Designing a minibinder against an MmyB-like transcription regulator

The target is an MmyB-like transcription regulator ligand binding domain-containing protein from Streptomycetaceae.

Target sequence: MAEIDEVLLQQFLDNQAPAPAFATDLAWNVIAYNGPLLNWFPWAAYQANQMRWAFLESEAREQLVNWEQDWVRPFLGQIRYERAHHPKNEALRQLERDVLAGCPVAREMWDRGEMVEHSHGDLRRLRLPYHRGREVAVRIVALRPMRSDLLRVVVLMEQHREGDTA

Starting binder: MSLKKRFDKLVDFLLEELKKGVDEEILEFASDTLSKIMKKFPPEEGIELLEEAKEIFEENLENPEDIVEVIEDVIEEVKRRMQ

This is the structural model for those sequences.
Amino acid sequence: MAEIDEVLLQQFLDNQAPAPAFATDLAWNVIAYNGPLLNWFPWAAYQANQMRWAFLESEAREQLVNWEQDWVRPFLGQIRYERAHHPKNEALRQLERDVLAGCPVAREMWDRGEMVEHSHGDLRRLRLPYHRGREVAVRIVALRPMRSDLLRVVVLMEQHREGDTA
Amino acid sequence: MSLKKRFDKLVDFLLEELKKGVDEEILEFASDTLSKIMKKFPPEEGIELLEEAKEIFEENLENPEDIVEVIEDVIEEVKRRMQ
């Protein structure tokens, strides 16, 4: 979908405030985001690809709490899933090569078959660099527009601590 | 998203945060992110964008002195790359 209305997509993302929200193409290149996303993830200003950031940049390991189990496992599974469903997509093939070549943890997990392809709705934790390392808990909502299967829209829904009212 | 749009969104973000108050955390964020995004622009274009951002901050902030200093430092950094 080269021609989703860029203005409409941006309006949708802005309307998700205060929740951070962004859109990517199939290979996780970031196409658009709202202000709250930049607040939580300063890398969005200068890094073009979510997965290359997550697997290859040291700052991601500091921000993604329990990085290997809560982020690498499901992300690697998602990459494998999309590669299998779009075998001729060169951007996805190159993404896989870059991640496996540059991230020994991902390579080892891949070789053992330990990734998880579907990890939706799980509570995950982030450390926010701008907010003095404040940790937040989120559930990730990932959507595909019905008129474009080449676009992801992702919203991070901040959650209350589960045990506060038990 | 175009690189120019990324820059515009960063400036908008910084403006809104600086309106809430100036502290070392937001200034460090600005210095780091502006320096990194300017590496993606041709130097002459980057300097022009930084000068425009400086004007925006001067026109819209009660106390723009600290962010203006950050921007001027980044401009000087970009100029060093041209040599």

All structures and binding effects here are model predictions, and experiments might show something different.

1. Problem: What do threonine in place of Lys5 and lysine in place of Arg6 do to the binder? Solution: The variant is predicted to be deleterious. Position 5, on the first helix, loses its salt bridge to target Glu6. Arg6 hydrogen-bonds to the target backbone at Val30 and Ala44, whereas lysine reaches only that of Gln47. The starting design stays.

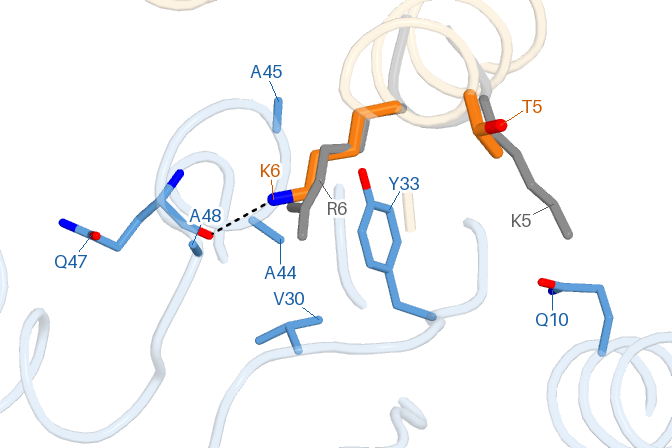
Lys6 and Thr5 near target Val30, Ala44 and Gln47, with old side chains gray, new ones orange and target residues blue. The close-ups each come from a single predicted structure, whose polar contacts are dashed; the description keeps to bonds found in a majority of the models.

2. Problem: How about leucine in place of Phe13 and methionine in place of Phe29? Solution: The modelled interface improves, and both replacements carry forward. Leu13 still rests against target Leu38 and Asn39, and Met29, on the second helix, against Pro42 and Tyr130. The flexible side chains may let the helices settle differently, since binder Asp23 gains a salt bridge to target Arg132.

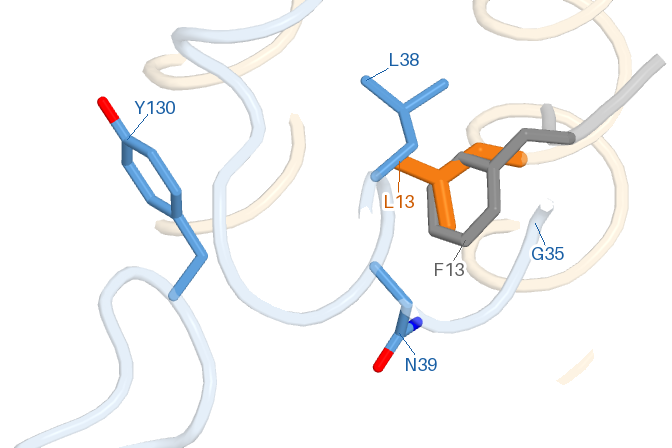
Leucine in place of Phe13, beside target Leu38 and Asn39.

3. Problem: Can the binder take asparagine in place of Arg6, leucine in place of Lys9, histidine in place of Leu13 and arginine in place of Lys40? Solution: By the model, it is far less likely to bind. Positions 9 and 13 keep their partners, but short Asn6 loses the backbone hydrogen bonds, and Arg40 only grazes target Tyr46.

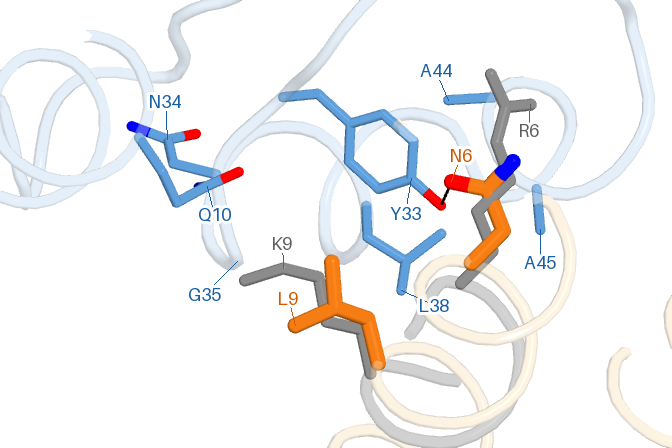
Asn6 and Leu9 near target Tyr33, Ala44 and Ala45.

4. Problem: What follows from isoleucine in place of Arg6 and tryptophan in place of Ile37? Solution: The pair is predicted to be strongly deleterious. No reliable binding arrangement emerges, so explanations are tentative. Isoleucine's side chain cannot donate hydrogen bonds, and tryptophan may be too bulky where Ile37 meets target Ala45.

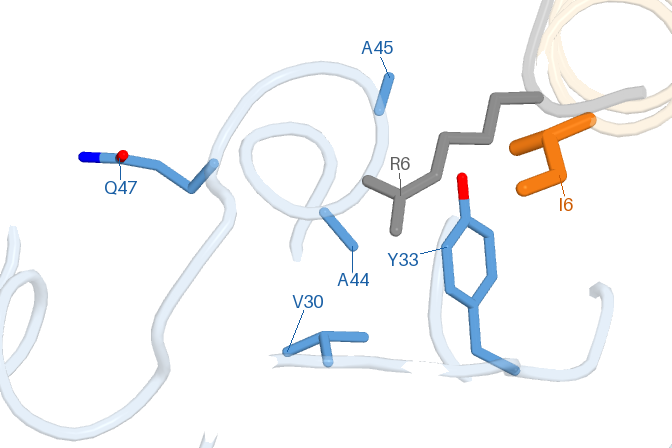
Ile6 laid onto the earlier design's pose, near target Val30, Ala44 and Ala45.

5. Problem: What happens with phenylalanine in place of Leu13 and aspartate in place of Glu44? Solution: The variant is predicted to be beneficial and becomes the best design so far. Phe13 covers the same target residues as leucine, and position 44, on the third helix, has no lasting target contact, so neither clearly explains the gain. Elsewhere, binder Lys5 pairs with target Glu6 and Arg6 adds a hydrogen bond to the target's Gln47 backbone.

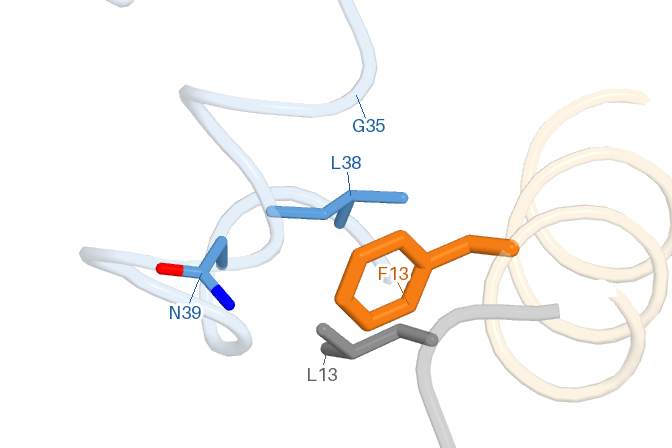
Phenylalanine in place of Leu13, beside target Gly35, Leu38 and Asn39.

6. Problem: How does the binder fare with methionine in place of Arg6 and asparagine in place of Lys9? Solution: The modelled interface deteriorates. Met6 lies along the target from Ala45 to Ala48 without arginine's hydrogen bonds, and Asn9 touches target Tyr33 but no longer bonds to its backbone. Packing alone seems a poor substitute for these polar links.

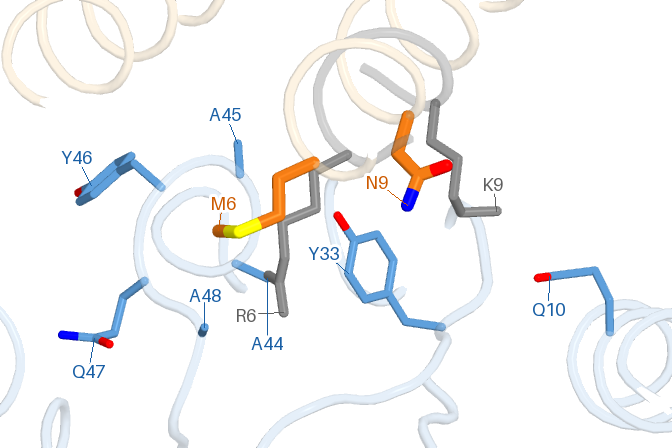
Met6 and Asn9 near target Tyr33 and Ala45 through Ala48.

7. Problem: What about glutamate in place of Met29, valine in place of Thr33, phenylalanine in place of Ile56 and leucine in place of Met82? Solution: This variant is less likely to bind, by the model. Glu29 keeps methionine's partners, target Pro42 and Tyr130, but a charge may sit poorly between their rings. Val33 keeps target Tyr46 and loses Pro42. Positions 56 and 82 have no stable contact with the target.

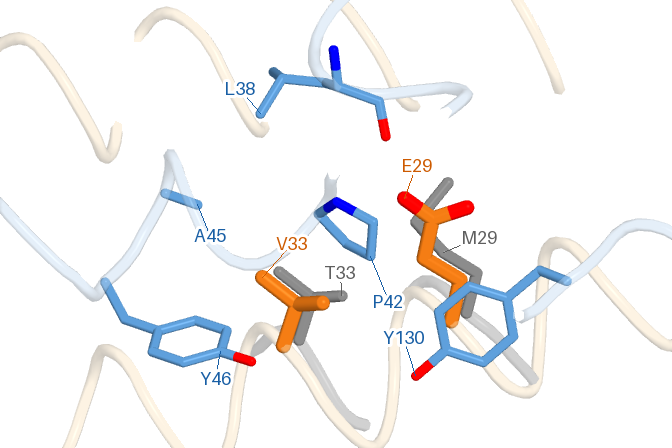
Val33 and Glu29 near target Pro42, Tyr46 and Tyr130.

8. Problem: What comes of glutamine in place of both Lys5 and Met29? Solution: The predicted effect is deleterious. Uncharged Gln5 gives up the salt bridge to target Glu6. Gln29 gains a hydrogen bond to the target's Leu38 backbone but leaves Pro42, and the new bond apparently does not cover these losses.

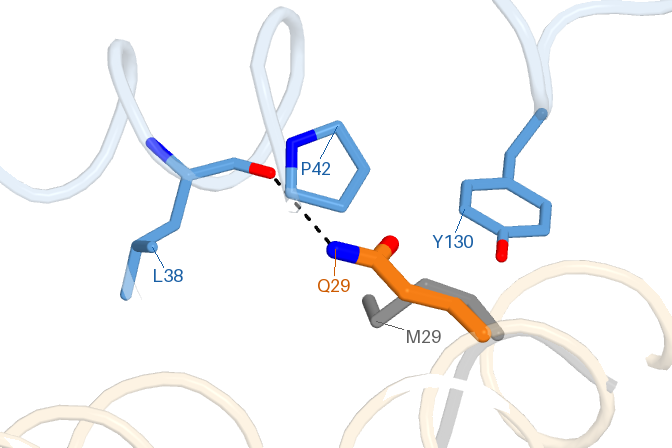
Glutamine in place of Met29, among target Leu38, Pro42 and Tyr130.

9. Problem: Do glutamine in place of Glu25 and arginine in place of Lys40 matter? Solution: Together they are predicted to be neutral, and neither is kept. Gln25 loses target His131 but still lies against Tyr130 and bonds to the Arg132 backbone, which needs no charge. Arg40 trades packing against target Tyr46 for a hydrogen bond to its backbone.

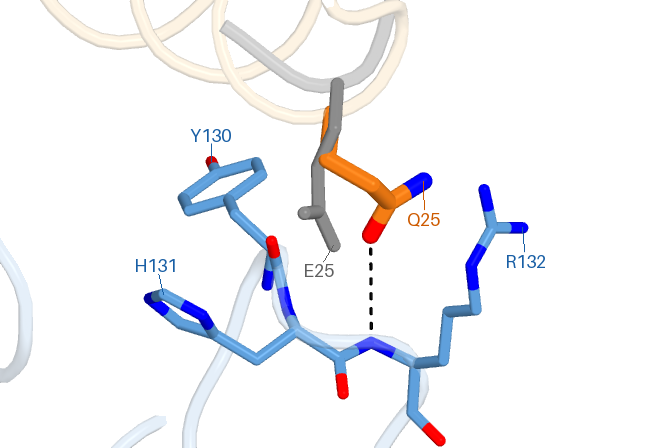
Glutamine in place of Glu25, beside target Tyr130, His131 and Arg132.

10. Problem: How do leucine in place of Arg6 and histidine in place of Lys36 perform? Solution: The modelled interface deteriorates sharply. His36 still meets target Tyr46, but Leu6 touches only Tyr33. The missing bonds to the target backbone at Val30, Ala44 and Gln47 are a plausible cause.

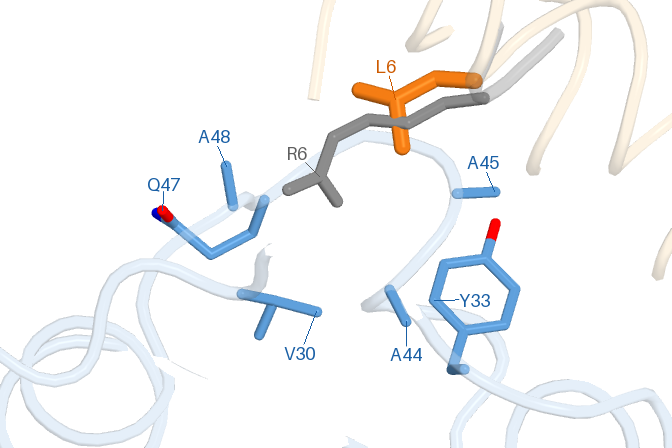
Leucine in place of Arg6, near target Val30, Tyr33, Ala44 and Gln47.

11. Problem: What is the effect of threonine in place of Leu10 and arginine in place of Phe13? Solution: The prediction is neutral, so the best design so far stands. Thr10 keeps target Ala45, adds Leu38 and hydrogen-bonds to Tyr33. Arg13 turns away from target Leu38 and Asn39 to form a salt bridge with Asp14. The new polar contacts may roughly balance the lost hydrophobic packing.

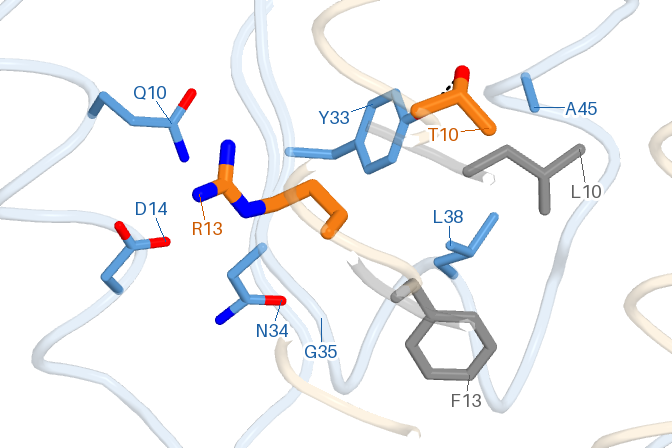
Arg13 and Thr10 near target Asp14, Tyr33 and Leu38.

12. Problem: What results from glutamate in place of Lys5, aspartate in place of Glu25, alanine in place of Ile37 and arginine in place of Lys40? Solution: The model makes binding far less likely. Glu5 loses the salt bridge and brings a like charge near target Glu6. Shorter Asp25 pairs with target Arg132 but gives up its backbone bonds and Tyr130. Little Ala37 leaves target Ala45 and hardly reaches Tyr46. Arg40 behaves as in the neutral ninth variant, which points suspicion at the others.

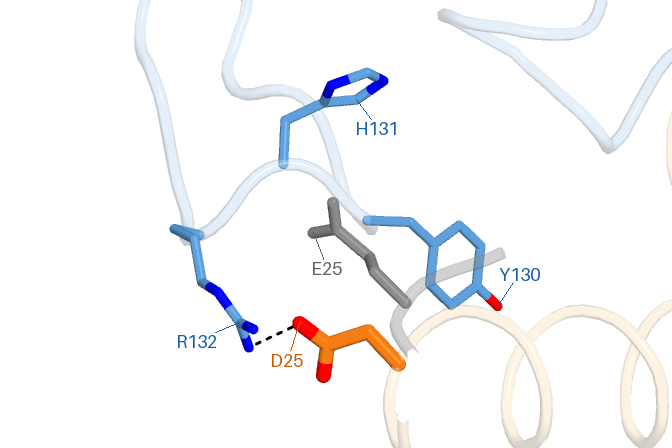
Aspartate in place of Glu25, beside target Tyr130, His131 and Arg132.

13. Problem: What do alanine in place of Met29 and glutamate in place of Asp66 bring? Solution: They are predicted to be strongly deleterious. Ala29 still touches target Tyr130 but not Pro42, probably leaving a gap. Position 66, on the fourth helix, does not engage the target, making the small alanine the likelier cause.

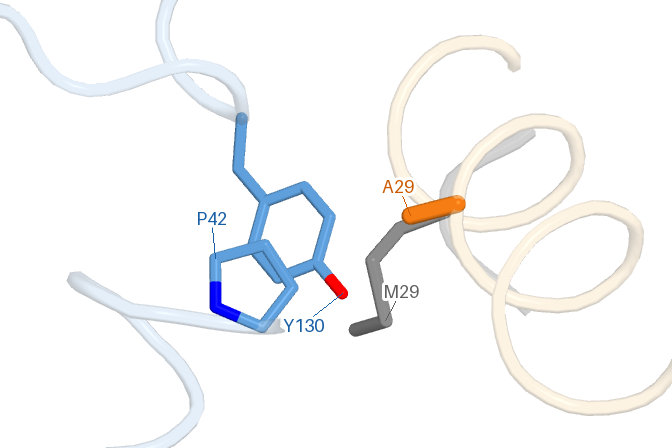
Alanine in place of Met29, near target Pro42 and Tyr130.

14. Problem: How about leucine in place of Phe13, threonine in place of Asp23, leucine in place of Glu28 and tyrosine in place of Met29? Solution: The modelled interface improves, and all four carry forward. Tyr29 keeps target Pro42 and Tyr130, adds Asn39 and hydrogen-bonds to the Leu38 backbone, combining what methionine and glutamine offer separately. Leu28 presses against target Tyr130, which glutamate only brushes, and binder Glu25 trades its backbone bonds for a salt bridge to target Arg132. Leu13 keeps its partners and loop residue Thr23 has no regular ones. The credit cannot be assigned to one replacement.

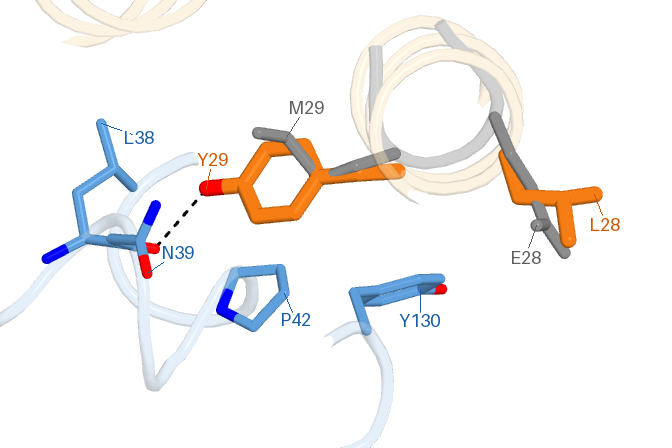
Tyr29 and Leu28 near target Leu38, Asn39, Pro42 and Tyr130.

15. Problem: What happens with tyrosine in place of Arg6, glycine in place of Leu10, and serine in place of both Glu17 and Asp32? Solution: Binding is far less likely, by the model. The binder cannot be placed with confidence, so its new contacts are unknown. The variant removes arginine's backbone links, Leu10's packing against target Leu38 and Asp32's hydrogen bond to target Tyr130. Glycine may also weaken the first helix.

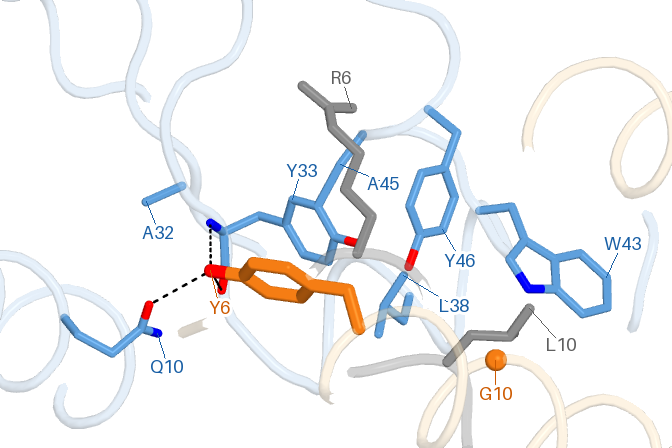
Tyr6 and Gly10 near target Tyr33, Leu38 and Ala45.

16. Problem: What about tryptophan in place of Arg6 and valine in place of Lys36? Solution: The modelled interface deteriorates greatly. The binder shifts to another pose, with Trp6 against target Pro42, Trp43 and Tyr46 and none of arginine's backbone bonds. Val36 loses both lysine's hydrogen bond to target Tyr46 and its salt bridge to Glu59.

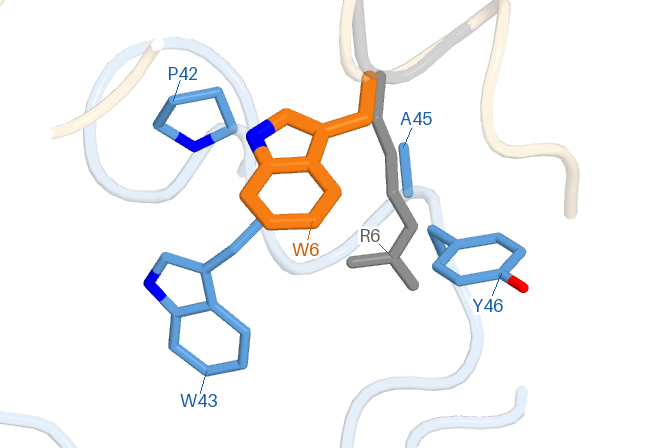
Trp6 near target Pro42, Trp43 and Tyr46, with the old binder laid onto the new pose.

The overall best is the fourteenth variant, with a confidently modelled interface and a predicted large improvement over the start. It carries Leu13, Thr23, Leu28, Tyr29 and Asp44.

Final binder: MSLKKRFDKLVDLLLEELKKGVTEEILLYASDTLSKIMKKFPPDEGIELLEEAKEIFEENLENPEDIVEVIEDVIEEVKRRMQ

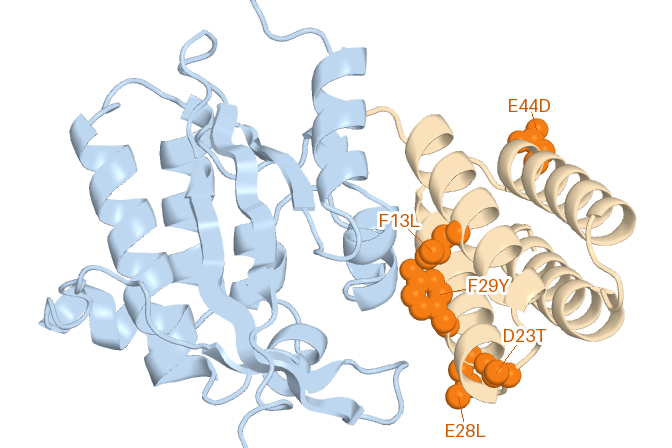
The final complex, with the target pale blue, the binder pale orange and side chains that differ from the start as orange spheres.

So what does this target want? On the binder's first helix, the predictions favor arginine at 6, bonding to the target backbone at Val30, Ala44 and Gln47. Every variant without it does worse, though each also changes something else. They also favor lysine at 5 opposite target Glu6 and at 9 against target Tyr33. Leucine or phenylalanine suits position 13 over target Leu38, and a polar pair at 10 and 13 is tolerated.

On the second helix, they favor a large, mostly hydrophobic residue at 29 between target Pro42 and Tyr130, with tyrosine in the best design. Binder Glu25, Leu28 and Asp32 surround target Tyr130, while Lys36, Ile37 and Lys40 hold target Tyr46. The predictions argue against replacing Arg6, removing the positive charge at 5 or 36, putting alanine, glutamate or glutamine at 29, and making position 37 much smaller or larger.